# Reshaping a minibinder against a DUF2225 protein

The surface this binder covers is a group of helices and an adjoining loop on a DUF2225 domain-containing protein from Thermotogales. A 63-residue minibinder lays its strands across them. All structures and outcomes here are computed rather than measured, so every effect on binding is a prediction.

Target sequence: MNQPLQMYDKKYKCPICSNITVSKKVFTDKIIIKSYDEDMKPNYEGVNPLLYSVVVCSQCFYTALEQDFEHQVSPIYMEEVRKVQNEINIPEGISFSQERDHKTAIFAYALATLFYNAKKQPCRVAEMYLRMAWLYREMSDKENELKALARALVYFEECYTKANLDTEKEPMVLFYLGEISYKLGKIEDATKWFSRLVTDYRNVNSFYVKAGRDRWQSIREETR

Starting binder: MKFFSFPSSEAKDALKKLLEELKKSGEESFVFAVSFKGKDDKDDDYVLIQTDNGKLYLFEFKR

Modelled complex:
């Protein structure tokens, strides 16, 4: 009880039902990254922002990343979004407005996959499964980590084949295609993705190009 | 998302039957199955399952 305040309650207006939903948010100056895993997962000191990245509407259960949550849903996708919403029944014993443990955060990410699928956003779906895999890694649950990575790979591949990825997003997607393929034992695919990243974006100053080059070299040294 | 609520005494059998049904339908694996606590209990009250095709199942175990 002697720790300084690390999080605050933030209000979000649900774009579907207009309910005001409360979700915890980590104060920016309390976000401390100690290190990164080889797939660029951040490892935090103290409170873990990965637990609070998605907002779940307390009334209608619409779920999205904080930065996406209040955006209007395109009318084209609204029918499918409402179909997902109408099938969700969450008992009163589960709350997304309070502090979250890893399992509750994983549930929130799983809900997000339903809504991002309904909105035809495979890049976001891939990111949700990747974050679920990261939480399983923190729980030392290798089996479920690998299962979540396998789903992330499917959606990163769908994301990549989608037209019009820009210079900022495509390097990240290629990096994760390579890294996840490697973690799943698909070494030839991993080599192909990393090679494409380094070759196609050699002139781009991108965190992921640098990380991909370093990671590919490390993998070659491990598998000699 | 499908929601099911069972007395704790029936929970293992209900989960077993669901897993068998999913296997028969051709869903070979689950992304995850997690159990977690309700607000006031030290034991897990819930199991969440997401299948390979993304479907969610939430089981509640009442005492």
């Amino acid at each position: 009880m002697n720790q300084p305040l690390q999080m605050y309650d933030k209000k979000y207006k649900c774009p579907i039902c207009s309910n005001i939903t409360v979700s915890k948010k980590v104060f920016t100056d309390k976000i401390i990254i100690k290190s990164y895993d080889e797939d660029m997962k951040p490892n935090y000191e103290g409170v873990n922002p990965l637990l609070y990245s998605v907002v779940v509407c307390s009334q209608c259960f619409y779920t999205a990343l904080e930065q996406d949550f209040e955006h209007q849903v395109s009318p084209i996708y609204m029918e499918e979004v409402r179909k997902v919403q109408n099938e969700i029944n969450i008992p009163e014993g589960i709350s997304f407005s309070q502090e979250r443990d890893h399992k509750t955060a994983i549930f929130a990410y799983a809900l997000a996959t339903l809504f991002y699928n309904a909105k035809k956003q495979p890049c976001r779906v891939a990111e949700m499964y990747l974050r679920m895999a990261w939480l399983y890694r923190e729980m030392s649950d290798k089996e479920n980590e690998l299962k979540a990575l396998a789903r992330a790979l499917v959606y990163f591949e769908e994301c990549y084949t989608k037209a019009n990825l820009d210079t900022e997003k495509e390097p990240m997607v290629l990096f994760y295609l390579g890294e996840i393929s490697y973690k799943l034992g698909k070494i030839e695919d991993a080599t192909k993705w990393f090679s494409r990243l380094v070759t196609d974006y050699r002139n781009v100053n991108s965190f992921y190009v640098k990380a991909g080059r370093d990671r590919w070299q490390s993998i070659r040294e491990e598998t000699r | 998302m499908k929601f099911f609520s069972f007395p704790s005494s029936e929970a293992k059998d209900a989960l077993k039957k669901l897993l068998e049904e999913l296997k028969k339908s051709g869903e070979e694996s689950f992304v995850f199955a997690v159990s977690f606590k309700g607000k006031d209990d030290k034991d897990d009250d819930y199991v969440l399952i997401q299948t390979d095709n993304g479907k969610l199942y939430l089981f509640e175990f009442k005492r």

Each variant makes one or two swaps in the reference, the best design so far. Residues numbered up to 63 below are the binder's, and higher numbers are the target's.

## 1. Glu60Tyr

Problem: Glu60, on strand 4, only grazes target Pro91. What does Glu60Tyr do?

Solution: It brings a large predicted loss. No reliable pose emerges, and the faint original contact does not explain why.

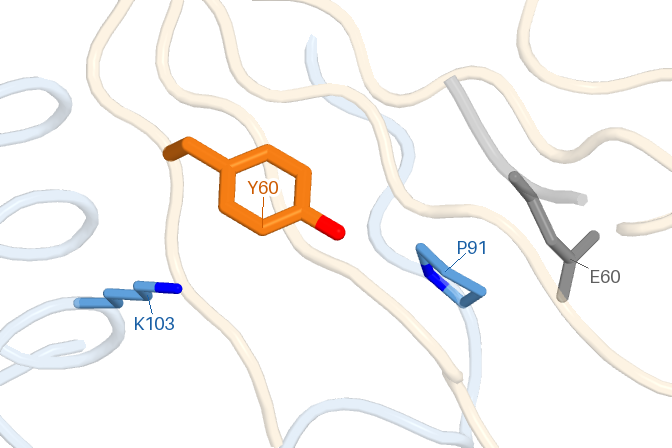
Glu60Tyr laid onto the earlier pose, with the old side chain gray, the new one orange, and target Pro91 and Lys103 blue. Dashes in these pictures mark polar contacts in a single prediction; some don't hold up in repeat predictions, and the text doesn't count them.

## 2. Val31Ile and Ser35Trp

Problem: On strand 2, Val31 brushes target Asn144 and Lys147, while Ser35 has a backbone hydrogen bond with Lys103. How do Val31Ile and Ser35Trp fare?

Solution: The variant is inferior by the score. Ile31 rests against target Tyr129, Lys147 and Arg151, and Trp35 keeps the bond, so the contacts leave the loss unexplained.

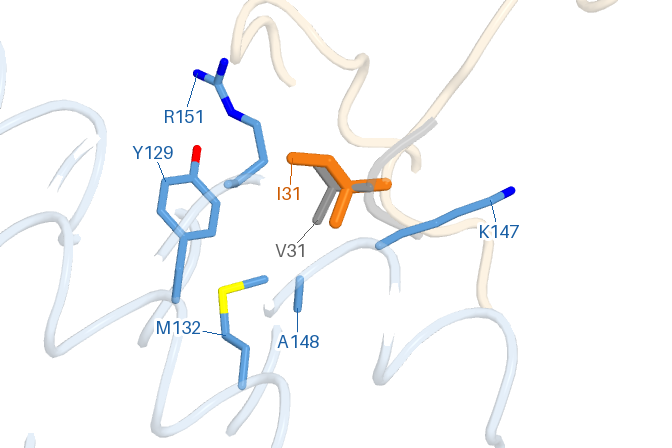
Val31Ile beside target Tyr129, Lys147 and Arg151.

## 3. Phe3Trp and Asp52Asn

Problem: Phe3, on strand 1, lies against target Asn89 and Pro91. Loop residue Asp52 has a backbone hydrogen bond with Arg151. What follows from Phe3Trp and Asp52Asn?

Solution: The pair is predicted to be very damaging, leaving the binder's placement uncertain. Either the bulkier ring or the loss of negative charge near arginine could be responsible.

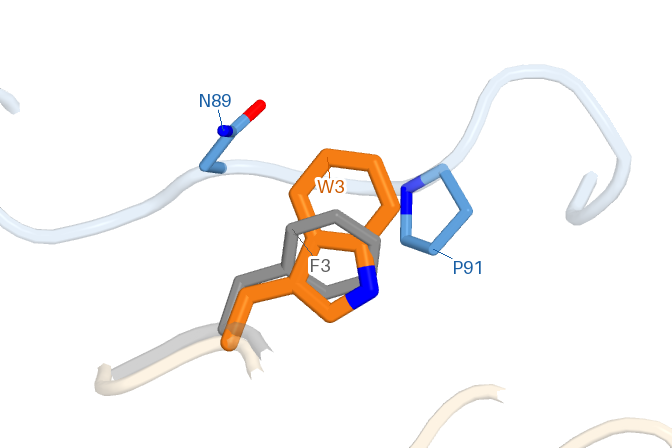
Phe3Trp beside target Asn89 and Pro91.

## 4. Lys39Gly and Leu58Phe

Problem: Loop residue Lys39 meets target Gly93, and Leu58, on strand 4, nestles against Pro91 and Phe107. What comes of Lys39Gly with Leu58Phe?

Solution: A large predicted loss follows, without a dependable pose. Phenylalanine may crowd a spot that fits leucine, or glycine may loosen the binder's loop.

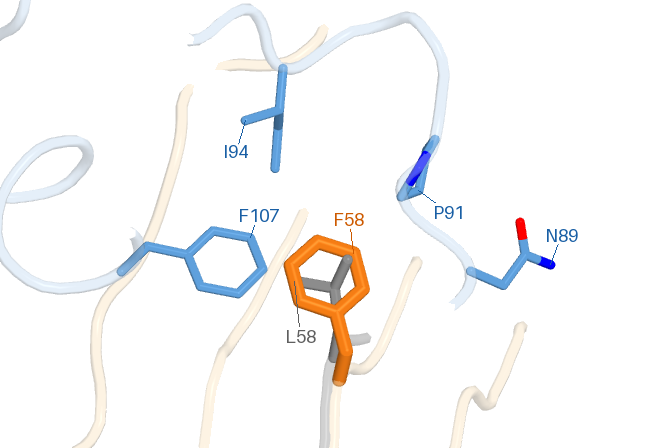
Leu58Phe near target Pro91, Ile94 and Phe107.

## 5. Val31Asn and Phe36Asp

Problem: Val31 skims target Asn144 and Lys147, while Phe36, also on strand 2, presses against Ile94, Lys103 and Phe107. How do Val31Asn and Phe36Asp compare?

Solution: Together they are predicted to be damaging. Both new residues make only glancing contacts, and binder Phe32 gains backbone hydrogen bonds but leaves target Met132. Replacing a ring with a charge beside hydrophobic residues plausibly outweighs those bonds.

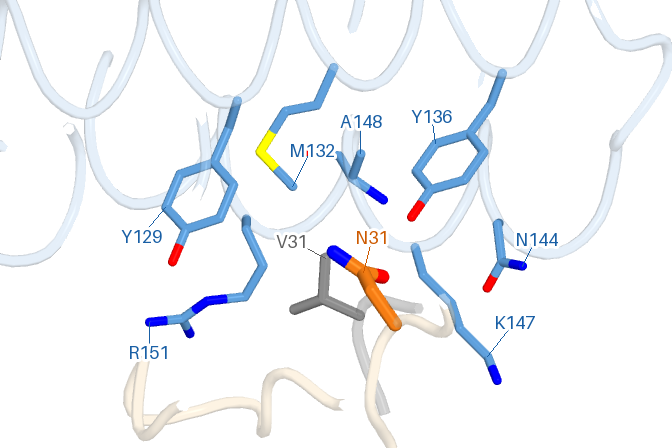
Val31Asn near target Tyr136, Asn144 and Lys147.

## 6. Phe30Met

Problem: Phe30, on strand 2, scarcely reaches target Lys147. What is the effect of Phe30Met?

Solution: This predicted gain becomes the reference. Met30 settles among target Tyr129, Met132, Tyr136, Lys147, Ala148 and Arg151, while contacts at the binder's N-terminus shift toward Glu87. Flexible methionine probably enters a space between helices that the rigid ring cannot.

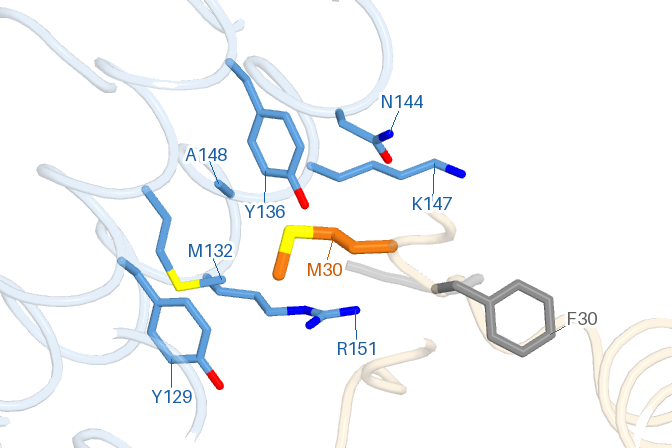
Phe30Met with target Tyr129, Met132, Tyr136, Lys147, Ala148 and Arg151.

## 7. Gly38Ser and Lys39Val

Problem: In this reference, neither Gly38 on strand 2 nor neighboring Lys39 touches the target consistently. What happens with Gly38Ser and Lys39Val?

Solution: By the score, the variant is far inferior. Val39 contacts target Gly93 and forms a backbone hydrogen bond with it, Ser38 grazes it, and the N-terminal contacts rearrange. Strain in the binder's turn is possible, but the contacts offer no clear cause.

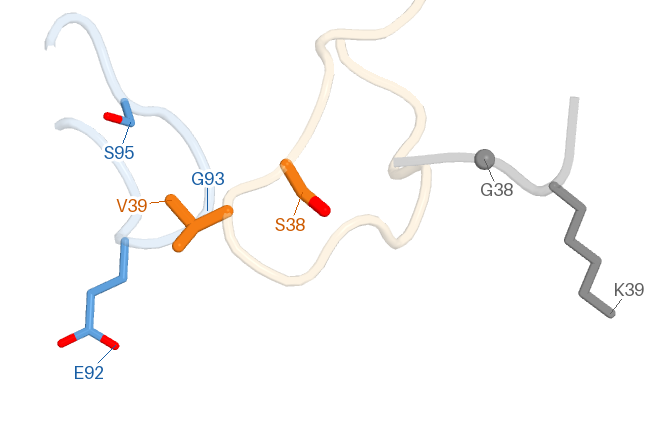
Gly38Ser and Lys39Val near target Glu92, Gly93 and Ser95, with the old binder laid onto the new pose.

## 8. Ala33Pro and Gln50His

Problem: Ala33, on strand 2, has a backbone hydrogen bond with target Lys103. Gln50, on strand 3, hydrogen-bonds to Thr113 and Tyr129 and has a backbone bond with Arg151. What do Ala33Pro and Gln50His yield?

Solution: They yield a predicted loss. His50 keeps those bonds and adds packing against target Ala110, Thr113 and Met132, but Pro33 merely brushes Lys103. The missing bond may contribute, though neither swap is tested alone.

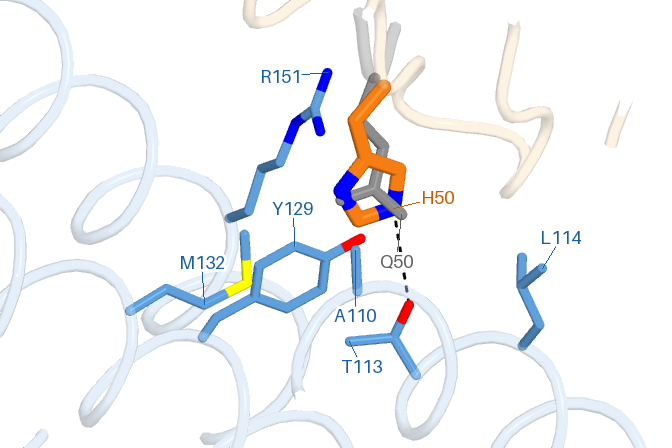
Gln50His among target Ala110, Thr113, Tyr129 and Met132.

## 9. Val31Lys and Gln50Tyr

Problem: Val31 now has a backbone hydrogen bond with target Asn144, and Gln50 bonds to Thr113, Tyr129 and Arg151. How does Val31Lys with Gln50Tyr perform?

Solution: The predicted loss is large, and no trustworthy pose results. Tyrosine may be too big for glutamine's site, or lysine may be repelled by target Lys147 and Arg151.

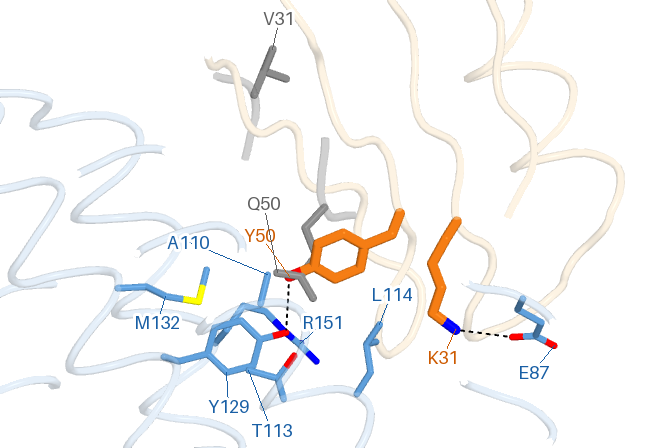
Gln50Tyr and Val31Lys with target Thr113, Tyr129 and Arg151.

## 10. Met1Tyr and Gln50Met

Problem: N-terminal Met1 leans on target Glu87, while Gln50 pairs with Thr113 and Tyr129. Where do Met1Tyr and Gln50Met lead?

Solution: They are predicted to be severely damaging, with the pose unresolved. Methionine is a poor partner for the target's hydroxyl groups, which may matter, although Tyr1 could also be the cause.

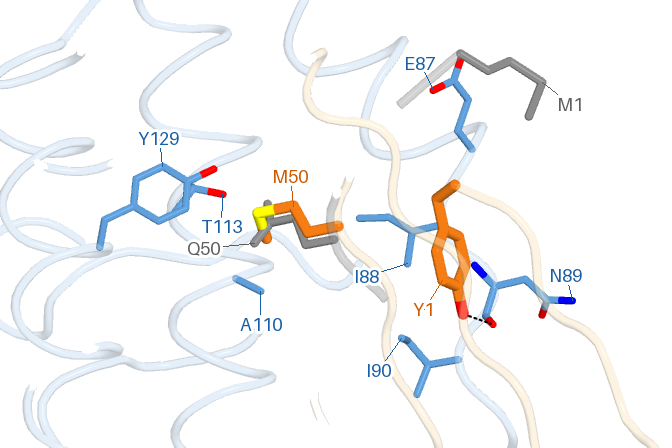
Gln50Met and Met1Tyr with target Glu87, Ile88, Thr113 and Tyr129.

## 11. Phe36Trp and Gln50Trp

Problem: Phe36 covers target Ile94, Thr104 and Phe107, and Gln50 sits by Thr113 and Tyr129. What about Phe36Trp and Gln50Trp?

Solution: This variant is far inferior by the score and cannot be placed reliably. One or both tryptophans probably overfill their sites.

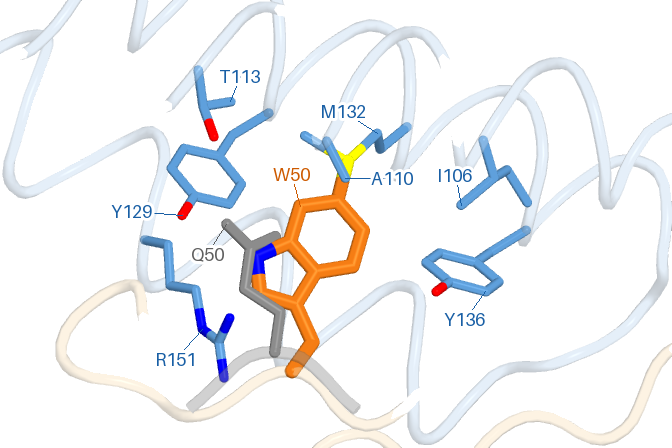
Gln50Trp near target Ala110, Thr113, Tyr129 and Met132.

## 12. Ala33Pro and Asp52Ser

Problem: Ala33 has its backbone bond with target Lys103, and Asp52 now forms a salt bridge with Arg151. What results from Ala33Pro and Asp52Ser?

Solution: The pair is predicted to be advantageous and joins Met30 in the reference. Pro33 and Ser52 touch those partners only lightly, while binder Met1 moves from target Glu87 onto Ile88, Ile90 and Phe107. That hydrophobic packing may help, but similar shifts accompany the losses in variants 7 and 8, so the cause remains unclear.

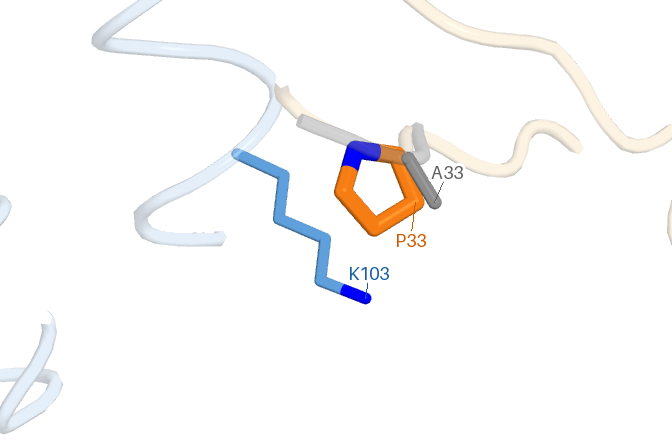
Ala33Pro beside target Lys103.

## 13. Phe3Leu

Problem: Phe3 rests on target Asn89 and Pro91. What does Phe3Leu change?

Solution: A large predicted loss results. Leu3 hardly reaches Asn89, and binder Glu28 and Phe32 also lose packing. The flat ring likely holds strand 1 against the target loop better than branched leucine can.

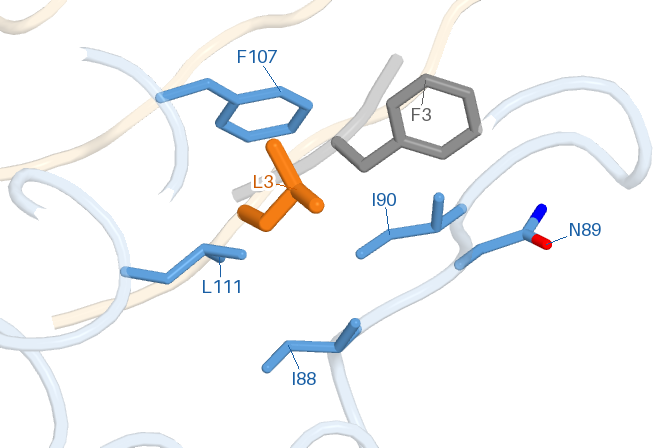
Phe3Leu near target Ile88, Asn89 and Ile90, with the old binder laid onto the new pose.

## 14. Phe32Leu and Gln50His

Problem: Phe32, on strand 2, contacts target Lys103, Ile106, Tyr136 and Met139. Gln50 still bonds to Thr113, Tyr129 and Arg151. How do Phe32Leu and Gln50His fare?

Solution: The variant is superior by the score and becomes the reference. Leu32 retains target Lys103 and Ile106, and Pro33 gains a backbone bond with Lys103. His50 fits against Ala110, Thr113, Tyr129 and Met132, keeping the Tyr129 and Arg151 bonds. Variant 8 also contains Pro33 and His50, so context seems to matter: the smaller Leu32 perhaps lets the strand settle.

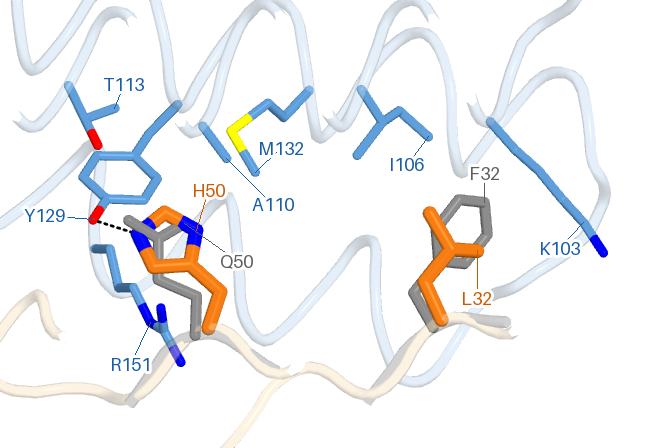
Gln50His and Phe32Leu with target Lys103, Ile106, Thr113 and Tyr129.

## 15. Ser29Thr and Gly38Ser

Problem: On strand 2, Ser29 has a backbone hydrogen bond with target Lys147, and Gly38 has no lasting partner. What do Ser29Thr and Gly38Ser bring?

Solution: They bring a predicted loss. Thr29 keeps the bond, Ser38 finds no steady contact, and His50 loses packing against target Thr113. Both variants containing Ser38 lose, hinting that glycine's backbone freedom matters.

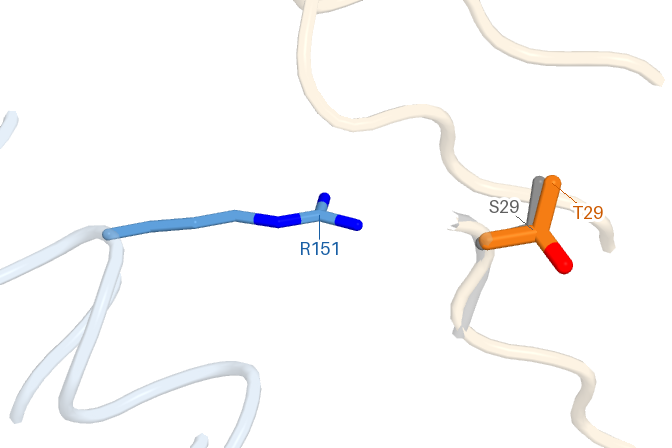
Ser29Thr near target Arg151.

## What does this target want from a binder?

Variant 14 is the best overall, far superior to the start by the score. It carries Phe30Met, Phe32Leu, Ala33Pro, Gln50His and Asp52Ser.

Final binder: MKFFSFPSSEAKDALKKLLEELKKSGEESMVLPVSFKGKDDKDDDYVLIHTSNGKLYLFEFKR

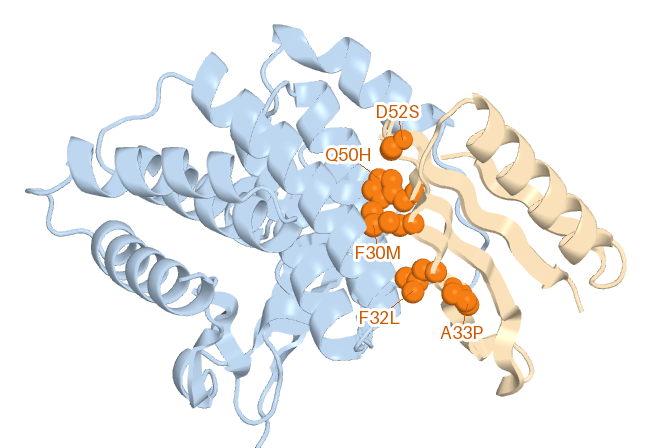
The final complex, with the target pale blue, the binder pale orange, and side chains that differ from the start as orange spheres.

The predictions most clearly favor flexible methionine at binder position 30, beside target Tyr129 and Ala148, and phenylalanine at position 3, against Asn89 and Pro91. Single swaps support both. Binder Met1, Phe36, Tyr46, Leu48, Leu56 and Leu58 cover the hydrophobic surface around target Phe107, while backbone hydrogen bonds tie strand 2 to Lys103, Asn144 and Lys147.

Position 50 appears to suit a medium-sized side chain that hydrogen-bonds to target Tyr129. His50 with Leu32, and Pro33 with Ser52, are supported only as pairs.

The predictions disfavor leucine at position 3 and tyrosine at 60. Paired swaps argue, less certainly, against tyrosine, tryptophan or methionine at 50, extra bulk at 3, 36 or 58, aspartate at 36, and replacing Val31 or Gly38.